# Nanobody edits against a VOC domain-containing protein

Target, a VOC domain-containing protein: MKTNIQYTFHHFGIPLQDGAQEGVFSASAGMYTTDNPGKFRVQWHRFTDDSPLHPLLKTVPHVAFKVDDLQQAIEGEEVILGPYEPVDDYFVAVINDAGVPIELIQTGLSDEELWARARSGQGSLYRDAQA

Starting nanobody (both chains numbered sequentially): QVQLVESGGGLVQAGGSLRLSCTASGRTSSLQTMAWFRQAPGKEREFLATVSVRTGITYYMDSVKGRFTISRDKGKNTVYLQMDSLKPEDTAVYYCTAWRYGSPVPDYWGQGTQVTVSS

Here is the predicted structure of the unmutated complex.
């Protein structure tokens, strides 16, 4: 951890290998996401065969942290996804930390607001704008 | 669909500067992010810098942080890459990319513009 950056736990993401097509689909990511409707912030992800995501994201659980400075948080790291802005005011990068994918999130939204959006299908990996 | 057109590439001596431009047209209202990549001969595409279309917030990879600046024109679907203190290892084809809402990967790629830095 960098000494001038605050890291706050946000969620776990669990990749599933069962091939089920359940949850909110992201065509760009080739990924289905199911969010825990209860109090613990866990997401389950299922991937299409053609998903462009890094293999670690499809095979190894990731832990996500909210950070107060994403630019500094990714300095010197092996970035395997992003930085990008999957929804407004929500910036994400994923790094490879010794074989573990760590998701880093910079956002002005509260943790409760973010998770409420995830429960409603408006999470970081969802398409929440349907025209 | 979205079309991206880059311009501003060329030949420059080490230590010099170039400004690349990229204009998006088509269904641009669905775009969340624009970013620059580059690809040198025989190497994989390298992500360089990104900018939020709505907020203008930017992020940079280590290889270009402090030397390159990504920006956008609020009144247009145009992004820029100002490249300063250029080195021969910056020689590459530079690609503009655009990312739709929710997309973790570029959805649209420009044709690329060649930048060549001579020593």
């Amino acid at each position: 951890m960098k000494t001038n950056i605050q890291y706050t736990f946000h969620h776990f993401g669990i990749p599933l290998q069962d091939g089920a097509q359940e949850g909110v689909f992201s065509a760009s990511a080739g990924m289905y996401t199911t969010d825990n409707p209860g109090k613990f912030r866990v997401q389950w992800h299922r991937f299409t065969d053609d998903s462009p995501l890094h293999p670690l994201l499809k095979t190894v659980p990731h832990v996500a942290f909210k950070v107060d400075d994403l630019q500094q948080a990714i300095e010197g790291e092996e970035v395997i996804l992003g930085p990008y802005e999957p929804v407004d005011d929500y910036f994400v990068a994923v790094i490879n930390d010794a074989g573990v994918p760590i998701e880093l999130i910079q956002t002005g939204l509260s943790d409760e607001e973010l998770w409420a959006r995830a429960r409603s299908g408006q999470g970081s990996l969802y398409r929440d704008a349907q025209a | 669909q979205v079309q991206l057109v880059e311009s501003g590439g060329g030949l420059v001596q080490a230590g010099g500067s170039l400004r690349l431009s990229c204009t998006a047209s088509g269904r641009t209202s669905s775009l969340q992010t624009m970013a620059w990549f580059r690809q040198a001969p025989g190497k994989e595409r390298e992500f360089l810098a990104t900018v939020s279309v709505r907020t203008g917030i930017t992020y940079y990879m280590d290889s270009v942080k402090g030397r390159f600046t990504i920006s956008r024109d609020k009144g247009k679907n145009t992004v820029y890459l100002q490249m300063d203190s250029l080195k021969p290892e910056d020689t590459a084809v530079y690609y503009c990319t655009a990312w739709r809402y929710g997309s973790p990967v570029p959805d649209y790629w420009g044709q690329g513009t060649q930048v060549t830095v001579s020593s």

All structures and binding outcomes here are computational predictions, and none was measured in an assay.

## CDR1 and CDR2 near target P83 to F91

Trial 1 made two CDR2 edits to the starting design, T50K and I57F. Binder T50 had only grazed target P83, while I57 had rested against target F91. When both edits were applied, contact with the target was predicted to weaken greatly. The variant had no reliable pose, so neither edit could be singled out, though a long, charged lysine or a bulkier ring may have fitted poorly on this nonpolar patch. The starting design remained the running best.

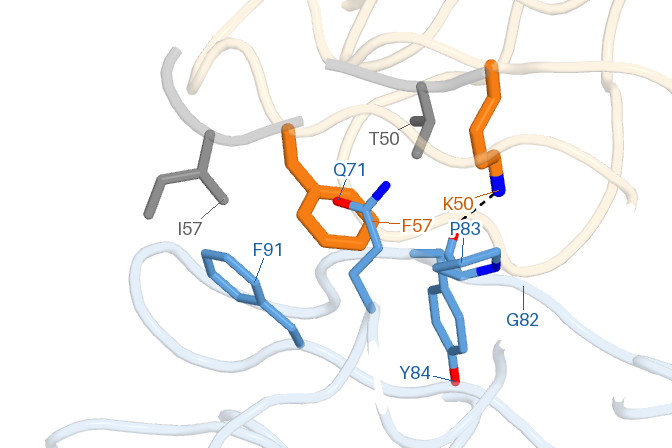
T50K and I57F near target Q71, P83, Y84 and F91, with old side chains in gray, new ones in orange and target residues in blue. Only one of the repeated predictions is pictured each time, with dashes for its possible hydrogen bonds; the text counts only contacts that most of the models share.

Trial 2 combined Q32N in CDR1 with T50V in CDR2. Binder Q32 had lain against target E85 and hydrogen-bonded to its backbone and to D88; T50 had just reached target P83. Once these edits were made, the modelled interaction was strengthened, and both were carried forward. N32 kept only the bond to the E85 backbone, while V50 settled against P83. Replacing a hydroxyl with a methyl plausibly suited the nonpolar proline ring, but the gain could be credited only to the pair.

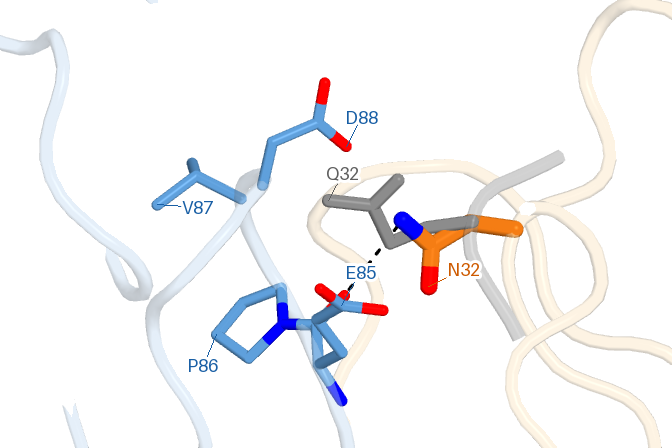
Q32N beside target E85, P86, V87 and D88.

## CDR3 near target P86, CDR2 near target F91

Trial 3 made G102S in CDR3, where the glycine had shared a main-chain hydrogen bond with target P86. Computed evaluation placed the edit about level with the running best, and it was not kept. S102 made the same bond, which needed no side chain, so the added hydroxyl apparently contributed little.

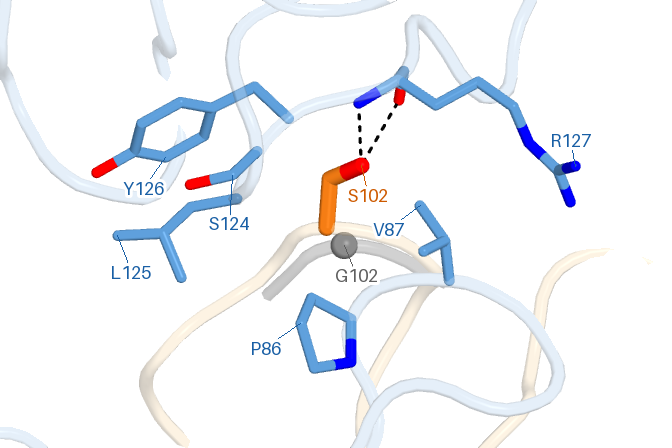
G102S with target P86, V87 and S124 to R127.

Trial 4 paired I57F in CDR2 with Y101F in CDR3. Binder I57 had leaned on target F91, and Y101 had lightly brushed target P86, V87 and D88. With the pair applied, binding was expected to weaken sharply, and both edits were dropped. No dependable complex emerged. Having appeared in two large losses, I57F became the natural suspect, perhaps through crowding at F91, but it was never tested alone.

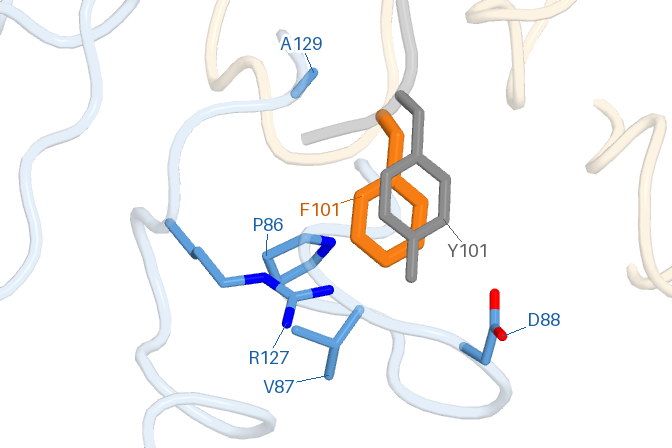
Y101F with target P86, V87, D88, R127 and A129.

## CDR2 facing target P83, E85 and F91

Trial 5 introduced S52D in CDR2. The serine had hydrogen-bonded to target E85 and sat against F91. Once the edit was made, the predicted interaction was severely undermined, and S52 stayed. The variant could not be placed with confidence. Aspartate would have put a larger, negatively charged group beside E85, making repulsion or crowding a likely cause.

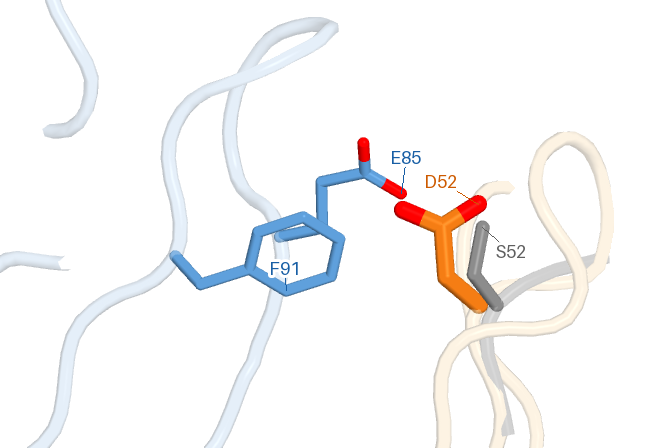
S52D laid onto the earlier design's pose, beside target E85 and F91.

Trial 6 made Y59D in CDR2, replacing a ring that had nestled among target L70, Q71, P83 and F91. The prediction placed this edit far below the running best, which was retained. No trustworthy pose was found. A short, charged side chain presumably could not cover this broad, mostly nonpolar surface, and would have been costly to shield from water there.

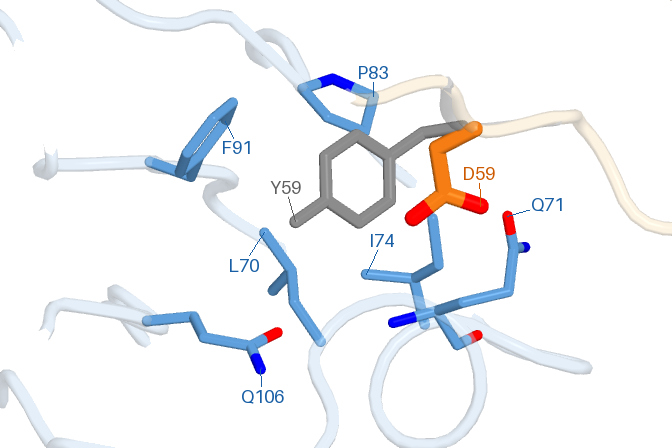
Y59D laid onto the earlier design's pose, among target L70, Q71, I74, P83, F91 and Q106.

Trial 7 combined V50P and S52D in CDR2. Binder V50 had contacted target P83, and S52 had engaged target E85 and F91. When the two were applied, contact was predicted to weaken greatly, and neither was kept. The complex was again too uncertain to interpret. S52D alone had already produced a large loss, so the effect of proline, which restricts the backbone and removes a hydrogen-bond donor, remained unknown.

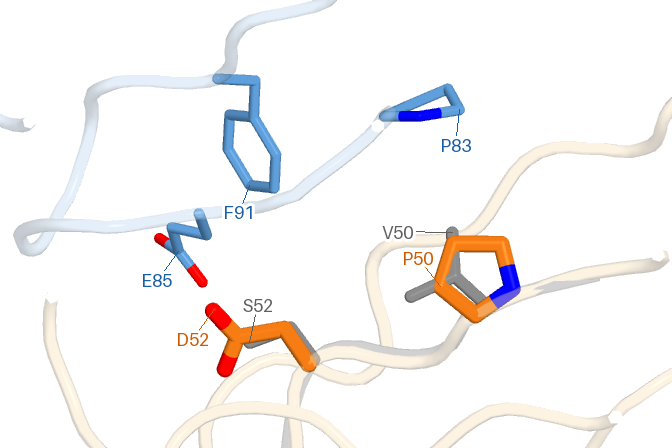
V50P and S52D laid onto the earlier design's pose, near target P83, E85 and F91.

## CDR3 along target Y84 to D88

Trial 8 made P104G in CDR3. The proline had fitted against target S28, A29, L53 and Y84. Once it was replaced, the computed interaction was badly undermined, so P104 stayed. The glycine variant lacked a convincing pose. The edit removed a ring that had bridged separate stretches of the target, and probably loosened the loop as well.

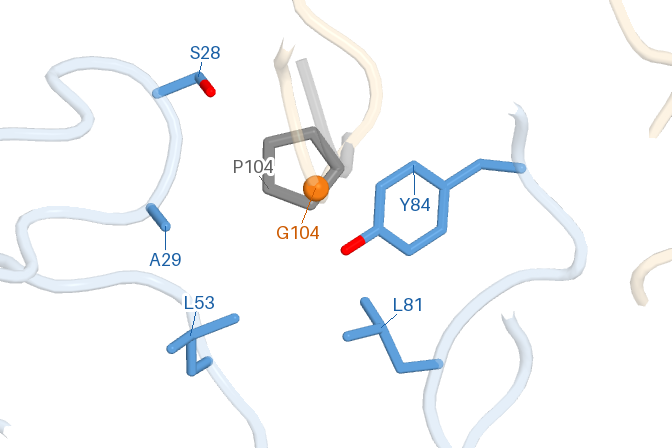
P104G with target S28, A29, L53, L81 and Y84.

Trial 9 made Y101R in CDR3, where the tyrosine had only skimmed target P86, V87 and D88. Modelled against the target, the edit ranked above the running best and was carried forward. R101 formed a salt bridge with D88. A flexible, positively charged side chain probably suited this acidic loop better than a loosely engaged ring.

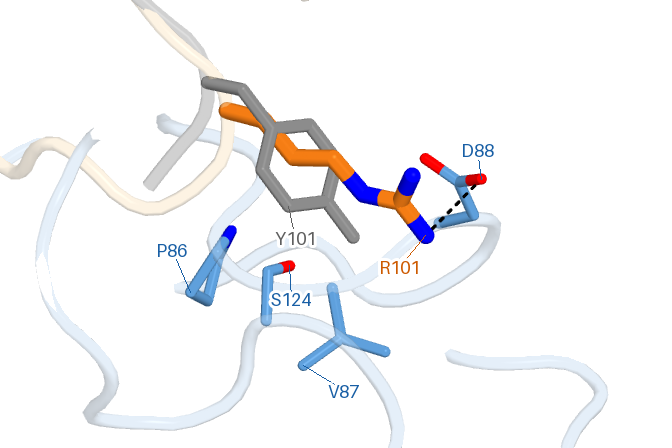
Y101R with target P86, V87, D88 and S124.

## CDR2 around target F91

Trial 10 made S52G, removing the side chain that had hydrogen-bonded to target E85 and touched F91. When the edit was applied, contact with the target was predicted to strengthen, and this design became the running best. G52 itself hardly reached either residue. Elsewhere, binder N32 gained contact with target V87 and a hydrogen bond to D88, and binder T33 met target Y84, although binder K65 lost its salt bridge to target E75. Removing the side chain may have let CDR1 seat more closely, which would also fit the poor result with the larger aspartate.

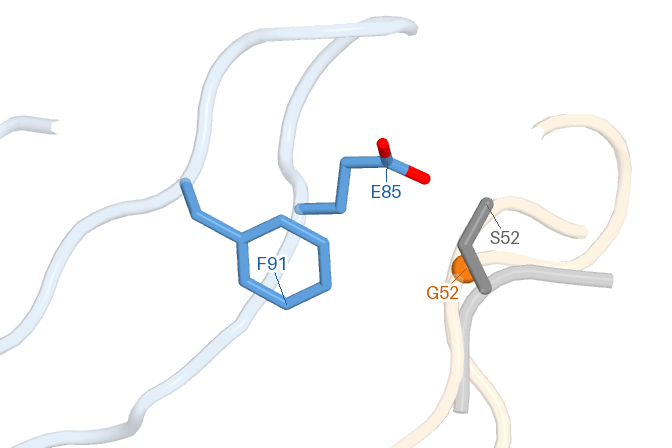
S52G beside target E85 and F91.

Trial 11 made Y59S. The tyrosine had lain against target L70, Q71, P83 and F91, and in this design had also hydrogen-bonded to Q106. Once serine was in place, the predicted interaction was greatly undermined, and Y59 was retained. No reliable arrangement emerged. Since neutral serine had fared poorly like aspartate, loss of the ring explained both results more simply than charge did.

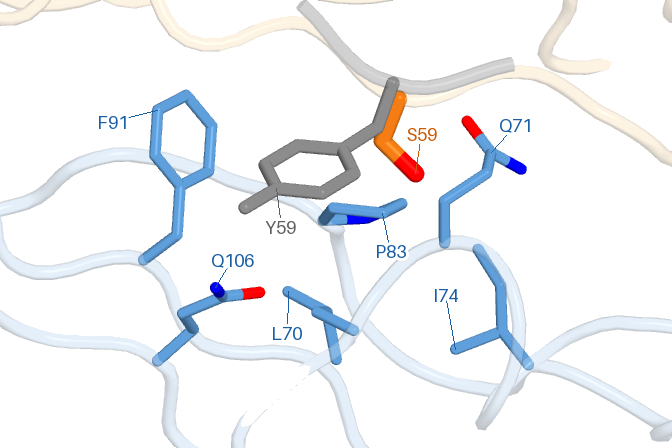
Y59S laid onto the earlier design's pose, among target L70, Q71, I74, P83, F91 and Q106.

## CDR3 and CDR1 near target Y84 and the C-terminal tail

Trial 12 made W99Y in CDR3, where the tryptophan had rested on target Y84. The calculation placed the edit roughly level with the running best, so W99 stayed. Y99 also rested on Y84, suggesting that either aromatic side chain could supply this contact.

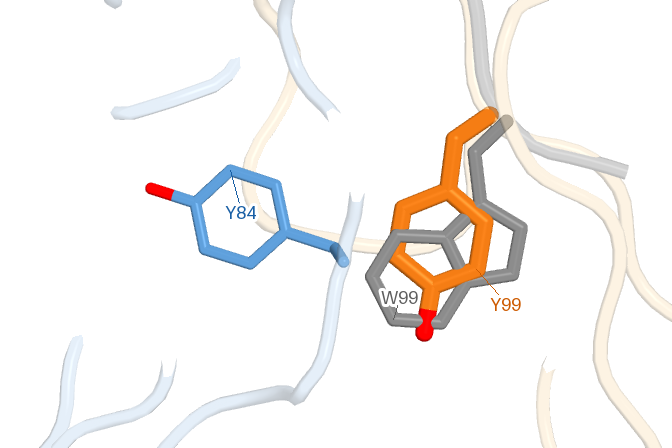
W99Y beside target Y84.

Trial 13 made S30N in CDR1, at a serine that had made only glancing contact with target A129. With this edit applied, binding was expected to persist essentially unchanged, and it was not adopted. N30 stayed just as marginal, which probably explained the result. The salt bridge from binder K65 to target E75 reappeared without evident benefit.

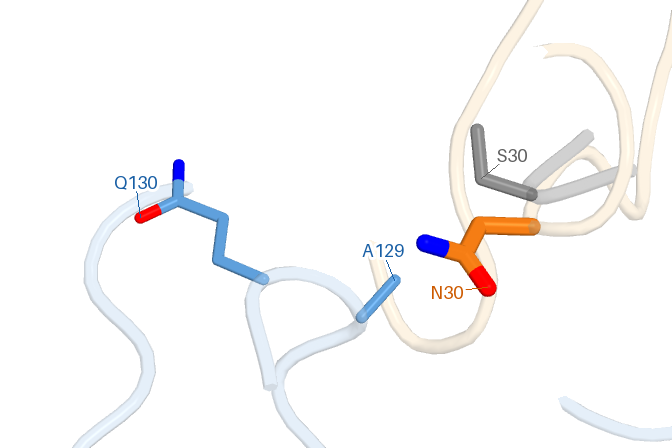
S30N near target A129 and Q130.

Trial 14 made R27W in CDR1, where the arginine had had no lasting contact with the target. Once the edit was made, the modelled interaction was preserved much as in the running best, which stood. W27 found no stable partner either, although binder K65 again paired with target E75. The position seemed too peripheral for even this large chemical change to matter.

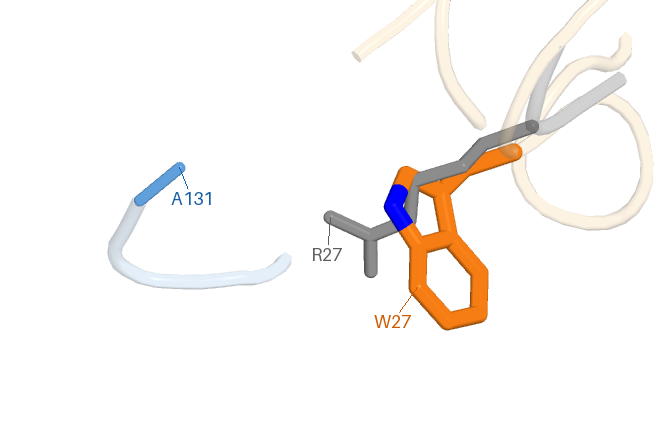
R27W with target A131.

Trial 15 made T33M in CDR1. The threonine had sat against target Y84 and hydrogen-bonded to the backbone of E85. The prediction placed the edit far below the running best, and it was discarded. M33 touched Y84 and E85 but lacked the hydrogen bond. Binder N32 lost its hold on target V87 and D88, and binder T55 no longer lay against E85, though K65 regained its salt bridge. The longer side chain may have pushed the neighbouring binder residues away from the target loop.

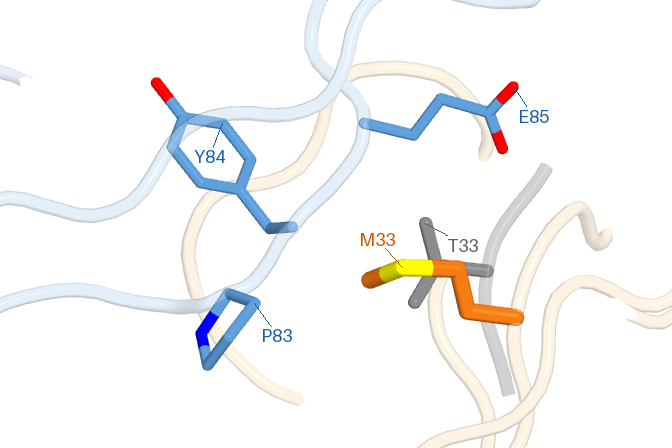
T33M beside target P83, Y84 and E85.

## The interface as a whole

The best design came from trial 10 and carried Q32N, T50V, S52G and Y101R. It was predicted to bind far better than the start, with a confidently modelled interface.

Final nanobody: QVQLVESGGGLVQAGGSLRLSCTASGRTSSLNTMAWFRQAPGKEREFLAVVGVRTGITYYMDSVKGRFTISRDKGKNTVYLQMDSLKPEDTAVYYCTAWRRGSPVPDYWGQGTQVTVSS

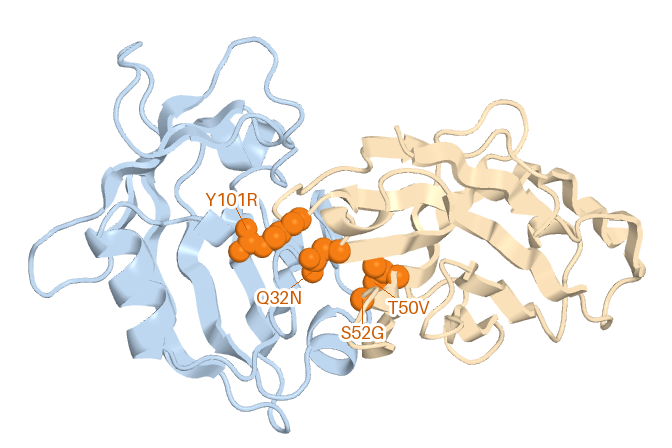
The whole final complex, with the target in pale blue, the binder in pale orange and side chains that differ from the start as orange spheres.

The predictions favored a binder that followed target P83 to D88 and covered the mostly nonpolar patches alongside. The clearest needs were a large ring at binder position 59, where tyrosine met target L70, Q71, P83 and F91, and proline at 104, against target S28, A29, L53, L81 and Y84. Binder V50 and I57 added compact nonpolar contacts, though neither was tested in isolation, and either tryptophan or tyrosine served at 99. Framework contacts, including binder F47 and D62, went untested.

Along the acidic loop holding target E85 and D88, the predictions favored short hydrogen-bonding side chains (binder T33 and, less certainly, N32), glycine at 52 and arginine at 101. In the final model, R101 lay against target V87 and A129 and shared a backbone hydrogen bond with A129, while binder R54 supplied the salt bridge to D88, so the value of R101 may have gone beyond charge.

The predictions disfavored an acid at binder position 52, a long methionine at 33, small replacements for Y59 or P104, and both combinations containing I57F. The edits at 27, 30 and 102 offered no predicted gain.